The target is a HYDIN/VesB/CFA65-like Ig-like domain-containing protein from Bdellovibrio, possibly just one domain of it, and the binder is an antibody Fv. All structures and effects on binding here are computed, best taken as reasonable guesses rather than measurements.

Target sequence: MKALLFAFLTTLAVSSAHAEEINPVGGTEVIYMGLGSAPYNGTARGSLQLKNTGDQDITKIVWDIKGMGFSAQDNCPTVLKPGKSCQIFVTYWNTFAGPASGTLLVWTSDKNYRVNLSAYGQEPIRPPNPPVPPRFP

Starting binder: VH: EVQLAESGGGLVQPGGSLRLSCAASGFTFSNYDMHWVRQVTGNGLEWVSTIYRDGDIDYSDSVKGRFTVSRENAKNALFLQINGLRAGDTAVYYCARAKQGSFSALALWGRGTLVTVSS VL: DIQMTQSPSSLSASLGDRVTITCRASQTIDPFLNWYQQKPGKAPKLLIYGADNLQIGVPSRFSGSGSGTDFTLTISSLQPEDFATYYCQQDDLDFPITFGQGTRLEIK

Co-folded model of the target and the binder:
């Protein structure tokens, strides 16, 4: 009897995310999640769906997220029964323009995942001009 | 704002009972596992019980069969019924919530409520 | 159950010192190790989670390190408000939550 946890990505937000699933060899599965572009002062979003495709319970799903601008939330139960799924939702907040990277680490009773996150913060519609200094009091 | 507040502590005789309450505010209570942790004055911290968001429950071995944890999500409330009290149960009792994503990195604590079992 | 042993039990240090507190688990718990600060009469405050992640609002002079069975909390430059007792805590998926016995830090 084996528990088998399978993870895959879904897109939830105003911008697209791309996922590459790599069939793991043992231990920690590595996943790449591109959240796409976030508008200036806006967000980009994606999600990781975890599905129990085995015949054993998957207990406790624990995660941590790192990277400037990245945050996450989940709806995962204490016990993920066979055939059931849950999600970890990832948000990137663009407070400065340019490329962004982060990492979502996921630990479970079955296997672990490392999700390499990428996003791109769009420039403001009109770049800031340098202020012209006043010449007189 | 995000808060937890315990109540229901007091002085009780050995073999007695108390019902502790923890009032939660400022967050969606039903989305979180909740924990009870106790501390004997001047001593370390001891985990007591966890009630998960799906309703499952774990107890420490020291309290199994005597303590009952429960939650009322509609009232944002966590409870601990403590029965068969012994001198060793004298402690400050805290309710706590973990940061999301962690099982038990306890980022939010109440102020504690003192339970004293007179001998 | 996993036993958590802190060292030292107490220490005194001067303002500005680098302070190191260690925590040893009776078996491997990577990365599920948390650190707390507790001042007299108050609830514990989470400092470090997952061995080396600084909790929001915690000063950057606090840092955590280690893996497996051996973990360290470091205060890089001791401040007057750092007088407290420090606890490590494991939260491994398969074991009941356990805390270290505490390390009392006194500032001279």
């Amino acid at each position: 009897m084996k528990a088998l946890l399978f993870a895959f990505l879904t897109t939830l937000a105003v911008s697209s995310a791309h996922a590459e699933e790599i069939n793991p060899v043992g231990g920690t599965e590595v996943i790449y999640m591109g959240l796409g572009s976030a508008p200036y002062n806006g967000t980009a979003r994606g999600s990781l769906q975890l599905k129990n495709t085995g015949d054993q319970d998957i207990t406790k799903i624990v995660w941590d997220i790192k990277g400037m601008g990245f945050s996450a939330q989940d709806n995962c139960p204490t016990v993920l029964k066979p055939g059931k799924s849950c999600q970890i939702f990832v948000t990137y907040w663009n407070t400065f323009a340019g490329p962004a990277s982060g990492t979502l680490l996921v630990w479970t009773s079955d296997k672990n995942y490392r999700v390499n996150l990428s996003a791109y913060g769009q420039e403001p519609i009109r770049p800031p001009n340098p202020p012209v200094p006043p010449r007189f009091p | 704002e995000v808060q937890l507040a315990e109540s229901g502590g007091g002085l009780v005789q050995p073999g007695g009972s108390l019902r502790l309450s923890c009032a939660a505010s400022g967050f969606t209570f039903s989305n979180y596992d909740m924990h009870w942790v106790r501390q004997v004055t001047g001593n370390g911290l001891e985990w007591v019980s966890t009630i998960y968001r799906d309703g499952d429950i774990d107890y420490s071995d020291s309290v199994k069969g005597r303590f009952t944890v429960s939650r009322e999500n509609a009232k944002n409330a966590l409870f601990l019924q403590i029965n068969g009290l012994r001198a060793g149960d004298t402690a400050v009792y805290y309710c706590a919530r973990a940061k999301q994503g962690s099982f038990s990195a306890l980022a939010l604590w109440g102020r504690g409520t003192l339970v004293t079992v007179s001998s | 159950d996993i036993q958590m042993t802190q060292s030292p039990s107490s220490l005194s240090a001067s303002l500005g010192d680098r302070v190191t507190i260690t925590c040893r688990a009776s078996q491997t718990i990577d990365p599920f190790l948390n650190w707390y600060q507790q001042k007299p009469g108050k609830a514990p405050k989470l400092l470090i989670y997952g061995a080396d992640n600084l909790q929001i609002g915690v000063p950057s002079r606090f840092s955590g390190s280690g893996s497996g069975t051996d973990f360290t909390l470091t205060i890089s430059s001791l401040q007057p408000e750092d007088f407290a007792t420090y606890y490590c805590q494991q939260d491994d998926l398969d074991f009941p939550i356990t805390f270290g016995q505490g390390t009392r830090l006194e500032i001279k």

Numbering is sequential along each chain, not by an antibody scheme. The target site spans strand residues Ile61 to Asp64, Lys66, Ala72 to Asp74, Trp107 and Thr108, and loop residues Lys60 and Cys76 to Thr78. Each mutant is built on and compared with the reference, the best design so far, initially the starting binder.

## Light-chain Pro31

Light-chain Pro31 to Phe, in CDR-L1, is disfavored by the calculation. The proline rests against target Trp107, whereas the mutant cannot be placed with confidence. A bulky aromatic ring may not fit there, though no reliable structure confirms this.

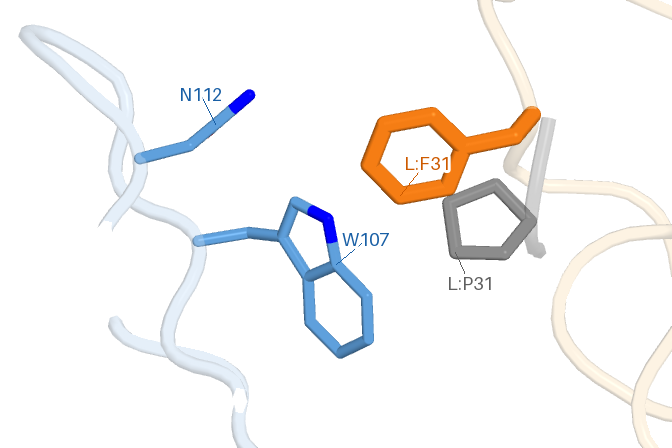
Light-chain Pro31 to Phe near target Trp107 and Asn112, with the old side chain gray, the new one orange and target residues blue. These views use one predicted model apiece and draw its polar contacts as dashes; the discussion ignores those that don't recur across predictions.

## Heavy-chain Tyr52

Heavy-chain Tyr52 to Trp weakens predicted binding. This CDR-H2 tyrosine lies against target Thr78. With tryptophan the binding pose becomes uncertain, so crowding by the larger ring is only a possibility.

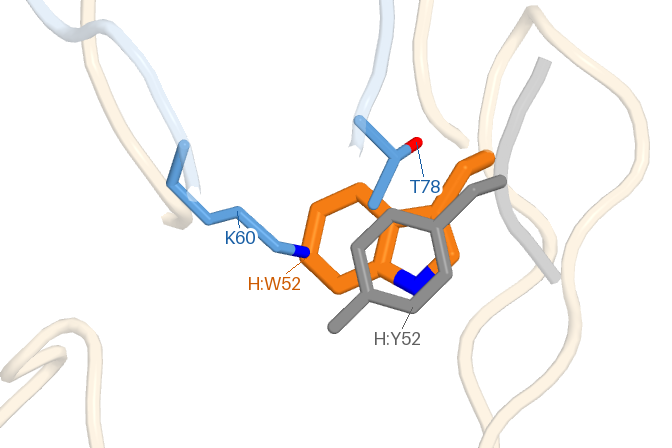
Heavy-chain Tyr52 to Trp, with target Lys60 and Thr78.

## Heavy-chain Gln100

Heavy-chain Gln100 to Ala, in CDR-H3, is predicted to be tolerated. Glutamine touches target Trp63 and Gln73, while alanine reaches only Trp63. The outer part of the side chain apparently adds little, and the reference stays.

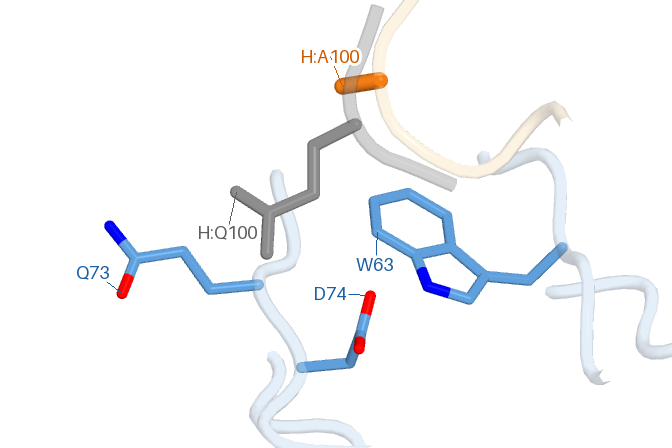
Heavy-chain Gln100 to Ala, with target Trp63, Gln73 and Asp74.

## Heavy-chain Asp54 and Phe103

Heavy-chain Asp54 to Ser together with Phe103 to Asp is predicted to be severely damaging. In the reference, Asp54 of CDR-H2 hydrogen-bonds to both backbone and side chain of target Thr78, and Phe103 of CDR-H3 leans on target Lys60. No dependable pose emerges for the mutant. Losing hydrogen bonds or replacing a hydrophobic ring with a charge could each be costly, but the two cannot be separated.

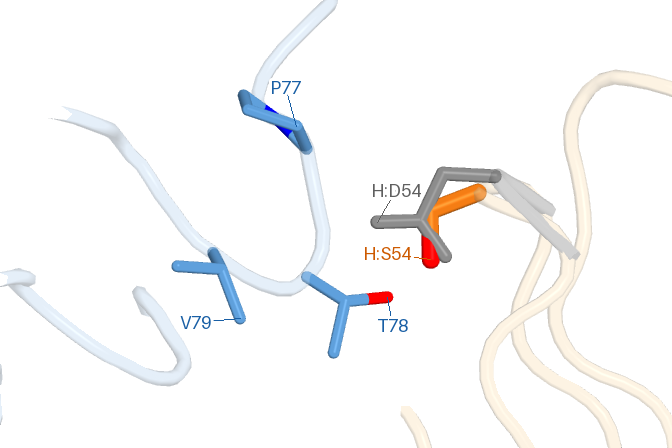
Heavy-chain Asp54 to Ser, laid onto the earlier design's pose, with target Pro77, Thr78 and Val79.

## Light-chain Phe32

With light-chain Phe32 to Leu, predicted binding is essentially unchanged. Both side chains cover target Val62 and Trp107 from CDR-L1, although light-chain Pro31 loses its Trp107 contact. This patch seems to need hydrophobic surface, not necessarily a ring. Phe32 is retained.

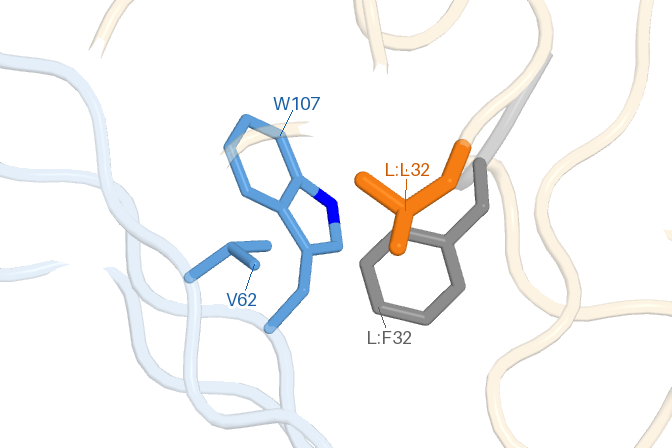
Light-chain Phe32 to Leu, the old binder laid onto the new pose, with target Val62 and Trp107.

## Light-chain Asn53

Light-chain Asn53 to Ser, in CDR-L2, is expected to enhance affinity. Both residues hydrogen-bond to target Lys66, so the contacts do not explain the gain; perhaps the shorter serine makes the bond more comfortably. This mutant becomes the reference.

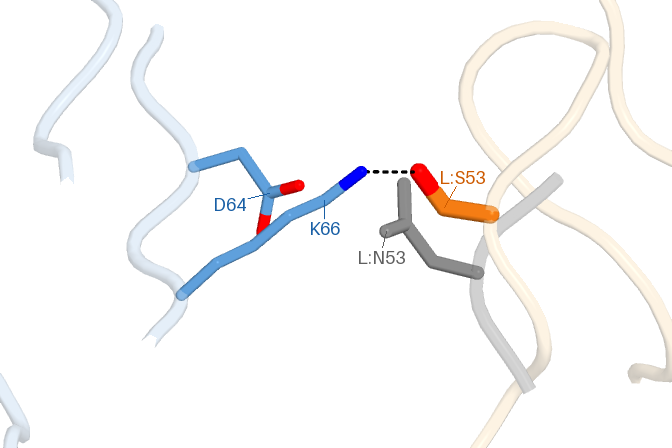
Light-chain Asn53 to Ser, with target Asp64 and Lys66.

## Light-chain Asp92

The calculation is indifferent to light-chain Asp92 to Asn. The CDR-L3 aspartate only grazes target Lys60, and asparagine has no consistent partner. Elsewhere, heavy-chain Asp56 gains a hydrogen bond to target Thr78, and heavy-chain Gln100 one to the backbone of target Asp74, without net benefit. The edit is not kept.

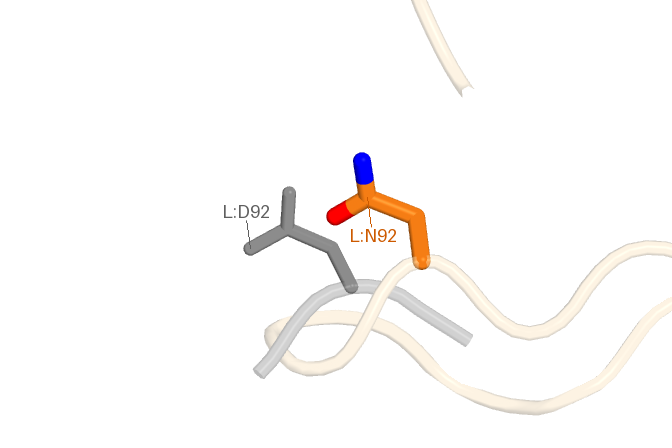
Light-chain Asp92 to Asn, with no target residue close enough to be drawn.

## Heavy-chain Ser102

Predicted binding is much stronger with heavy-chain Ser102 to Gly. Serine brushes target Val62 and Trp63, and glycine just as lightly brushes Lys60, Ile61 and Val62. Light-chain Leu93 even loses its backbone hydrogen bond to target Lys60, so contacts alone do not account for the result.

The neighboring heavy-chain Gly101 makes a backbone-to-backbone hydrogen bond with target Trp63. A second glycine, flexible and lacking a side chain, may let CDR-H3 settle better against that strand. The edit is carried forward.

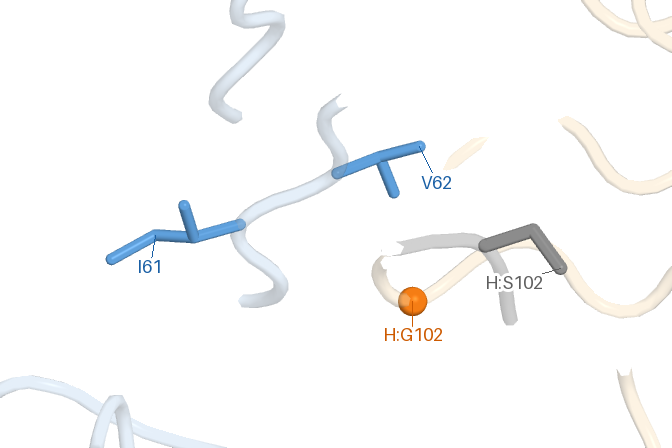
Heavy-chain Ser102 to Gly, with target Ile61 and Val62.

## Heavy-chain Tyr52 and Gly102

Combining heavy-chain Tyr52 to Met with Gly102 to Glu is strongly disfavored by the calculation. The reference has tyrosine against target Thr78 and glycine skimming target Lys60 to Val62; the mutant has no trustworthy placement. A long, charged glutamate plausibly suits this spot poorly, but methionine may share the blame.

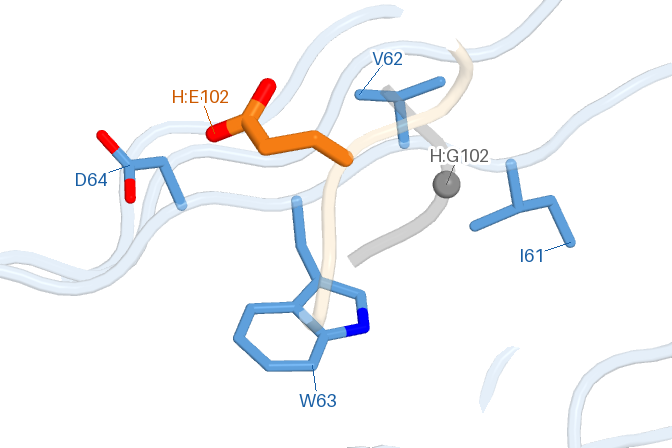
Heavy-chain Gly102 to Glu, laid onto the earlier design's pose, with target Ile61, Val62, Trp63 and Asp64.

## Heavy-chain Tyr52 and light-chain Pro31

Heavy-chain Tyr52 to Asn with light-chain Pro31 to Gly is expected to reduce affinity. Asparagine trades packing on target Thr78 for a hydrogen bond, and glycine gives up target Trp107. Light-chain Phe32 and Leu93 also lose touch with target Val62 and Thr108, respectively. The new bond seemingly cannot repay the lost packing, though neither edit is isolated.

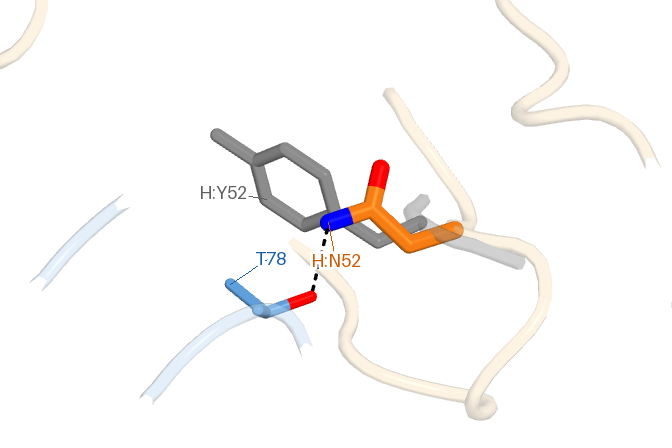
Heavy-chain Tyr52 to Asn, with target Thr78.

## Light-chain Asp52

Light-chain Asp52 to Asn makes little difference to predicted binding. This CDR-L2 aspartate has only marginal contact with target Lys66, and asparagine has no lasting contact. The charge appears dispensable, and the reference stands.

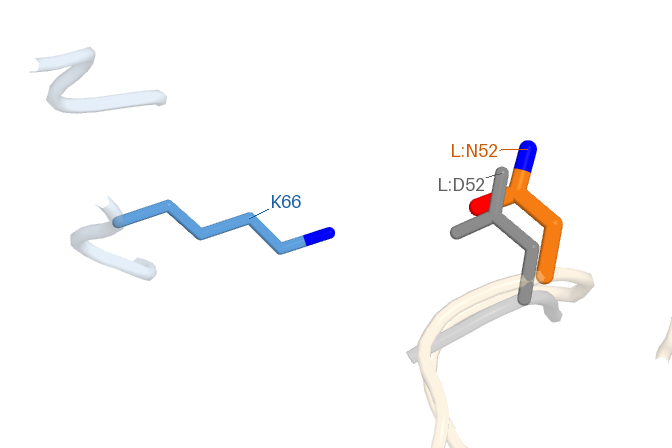
Light-chain Asp52 to Asn, with target Lys66.

## Light-chain Pro31

Light-chain Pro31 to Ile is predicted to be tolerated, without advantage. Isoleucine sits against target Trp107 as proline does, suggesting that a moderate aliphatic side chain can serve where phenylalanine is disfavored. Proline stays.

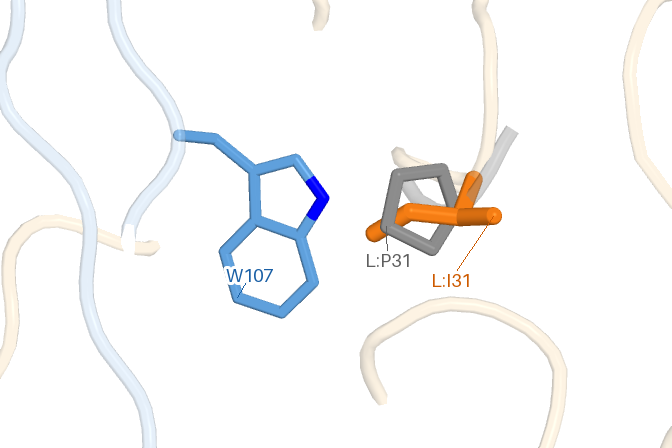
Light-chain Pro31 to Ile, with target Trp107.

## Heavy-chain Asn31 and Phe103

Heavy-chain Asn31 to Tyr with Phe103 to Met is predicted to be advantageous. The CDR-H1 asparagine has no regular partner, whereas tyrosine both lies against target Gln73 and hydrogen-bonds to it. Phe103 by now contacts target Val62, Asp64 and Trp107, and methionine keeps all three.

Heavy-chain Asp54, Asp56 and Gln100 gain contacts with target Pro77, Thr78 and Trp63, respectively. Heavy-chain Arg53 loses its hydrogen bond to the target Cys76 backbone, heavy-chain Lys99 its salt bridge to target Asp64, and light-chain Phe32 its contact with target Val62. Tyrosine's added reach is an appealing explanation, but credit belongs to the pair, and both enter the reference.

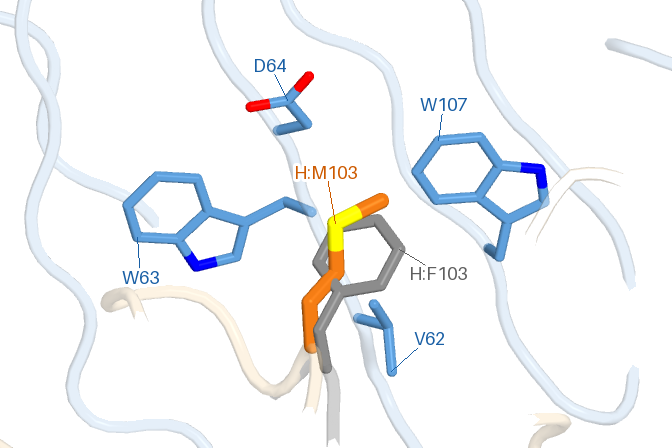
Heavy-chain Phe103 to Met, with target Val62, Trp63, Asp64 and Trp107.

## Light-chain Pro31 and Tyr49

Predicted binding is far weaker with light-chain Pro31 to Val plus Tyr49 to Lys. Valine keeps only a glancing contact with target Trp107. The framework tyrosine's packing on target Asp64 gives way to a lysine salt bridge.

Light-chain Asp52 gains a salt bridge to target Lys66 as light-chain Ser53 loses its hydrogen bond there. Heavy-chain Arg53 regains the target Cys76 backbone, but heavy-chain Tyr31 and Asp54 stop packing on target Gln73 and Pro77. Charge pairs must pay for shedding water and may not offset lost packing; which edit costs more is unresolved.

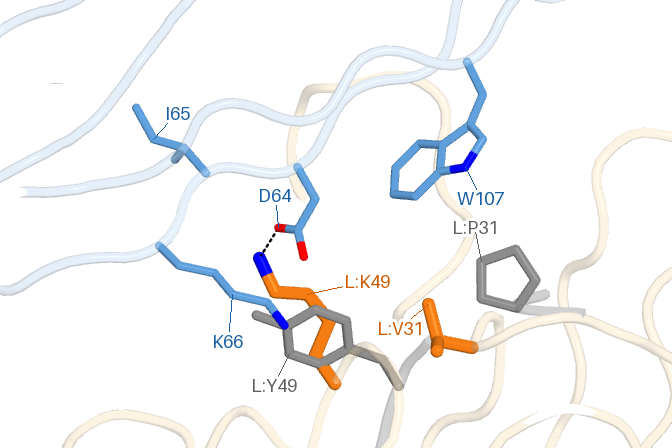
Light-chain Tyr49 to Lys and Pro31 to Val, with target Asp64, Ile65, Lys66 and Trp107.

## What this target wants

The best design carries light-chain Asn53 to Ser and heavy-chain Ser102 to Gly, Asn31 to Tyr and Phe103 to Met. Its interface is confidently modelled, and its predicted binding is far stronger than at the start.

Final binder: VH: EVQLAESGGGLVQPGGSLRLSCAASGFTFSYYDMHWVRQVTGNGLEWVSTIYRDGDIDYSDSVKGRFTVSRENAKNALFLQINGLRAGDTAVYYCARAKQGGMSALALWGRGTLVTVSS VL: DIQMTQSPSSLSASLGDRVTITCRASQTIDPFLNWYQQKPGKAPKLLIYGADSLQIGVPSRFSGSGSGTDFTLTISSLQPEDFATYYCQQDDLDFPITFGQGTRLEIK

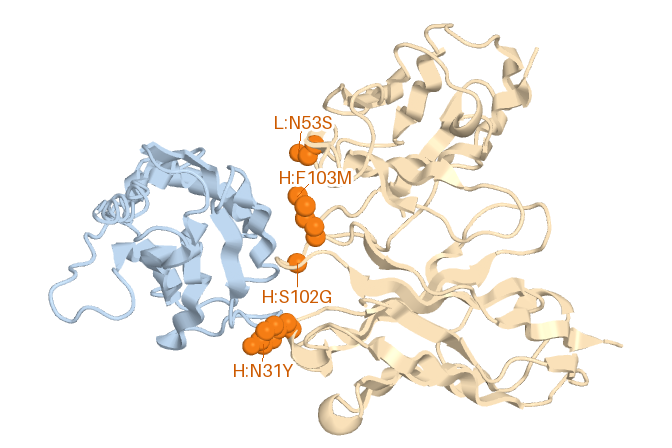
The final complex, target pale blue and binder pale orange, with side chains that differ from the start as orange spheres.

The predictions favor hydrophobic cover for target Val62 and Trp107, shared among light-chain Pro31, Phe32 and Leu93 and heavy-chain Met103. Along the Trp63 strand they favor glycine at heavy-chain 102, beside the backbone hydrogen bond from Gly101. Target Thr78 is held by heavy-chain Tyr52 and the hydrogen-bonding Asp54 and Asp56, and target Asp74 by a salt bridge from heavy-chain Arg53. The favored design also places a small hydroxyl, light-chain Ser53, at target Lys66, and tyrosines at heavy-chain 31 and light-chain 49 against target Gln73 and Asp64.

The calculations argue against phenylalanine at light-chain 31 and tryptophan at heavy-chain 52. Less certainly, since these come only in paired edits, they discourage other replacements of heavy-chain Tyr52, shortening heavy-chain Asp54, acidic residues at heavy-chain 102 or 103, and trading the packing of light-chain Tyr49 for a salt bridge.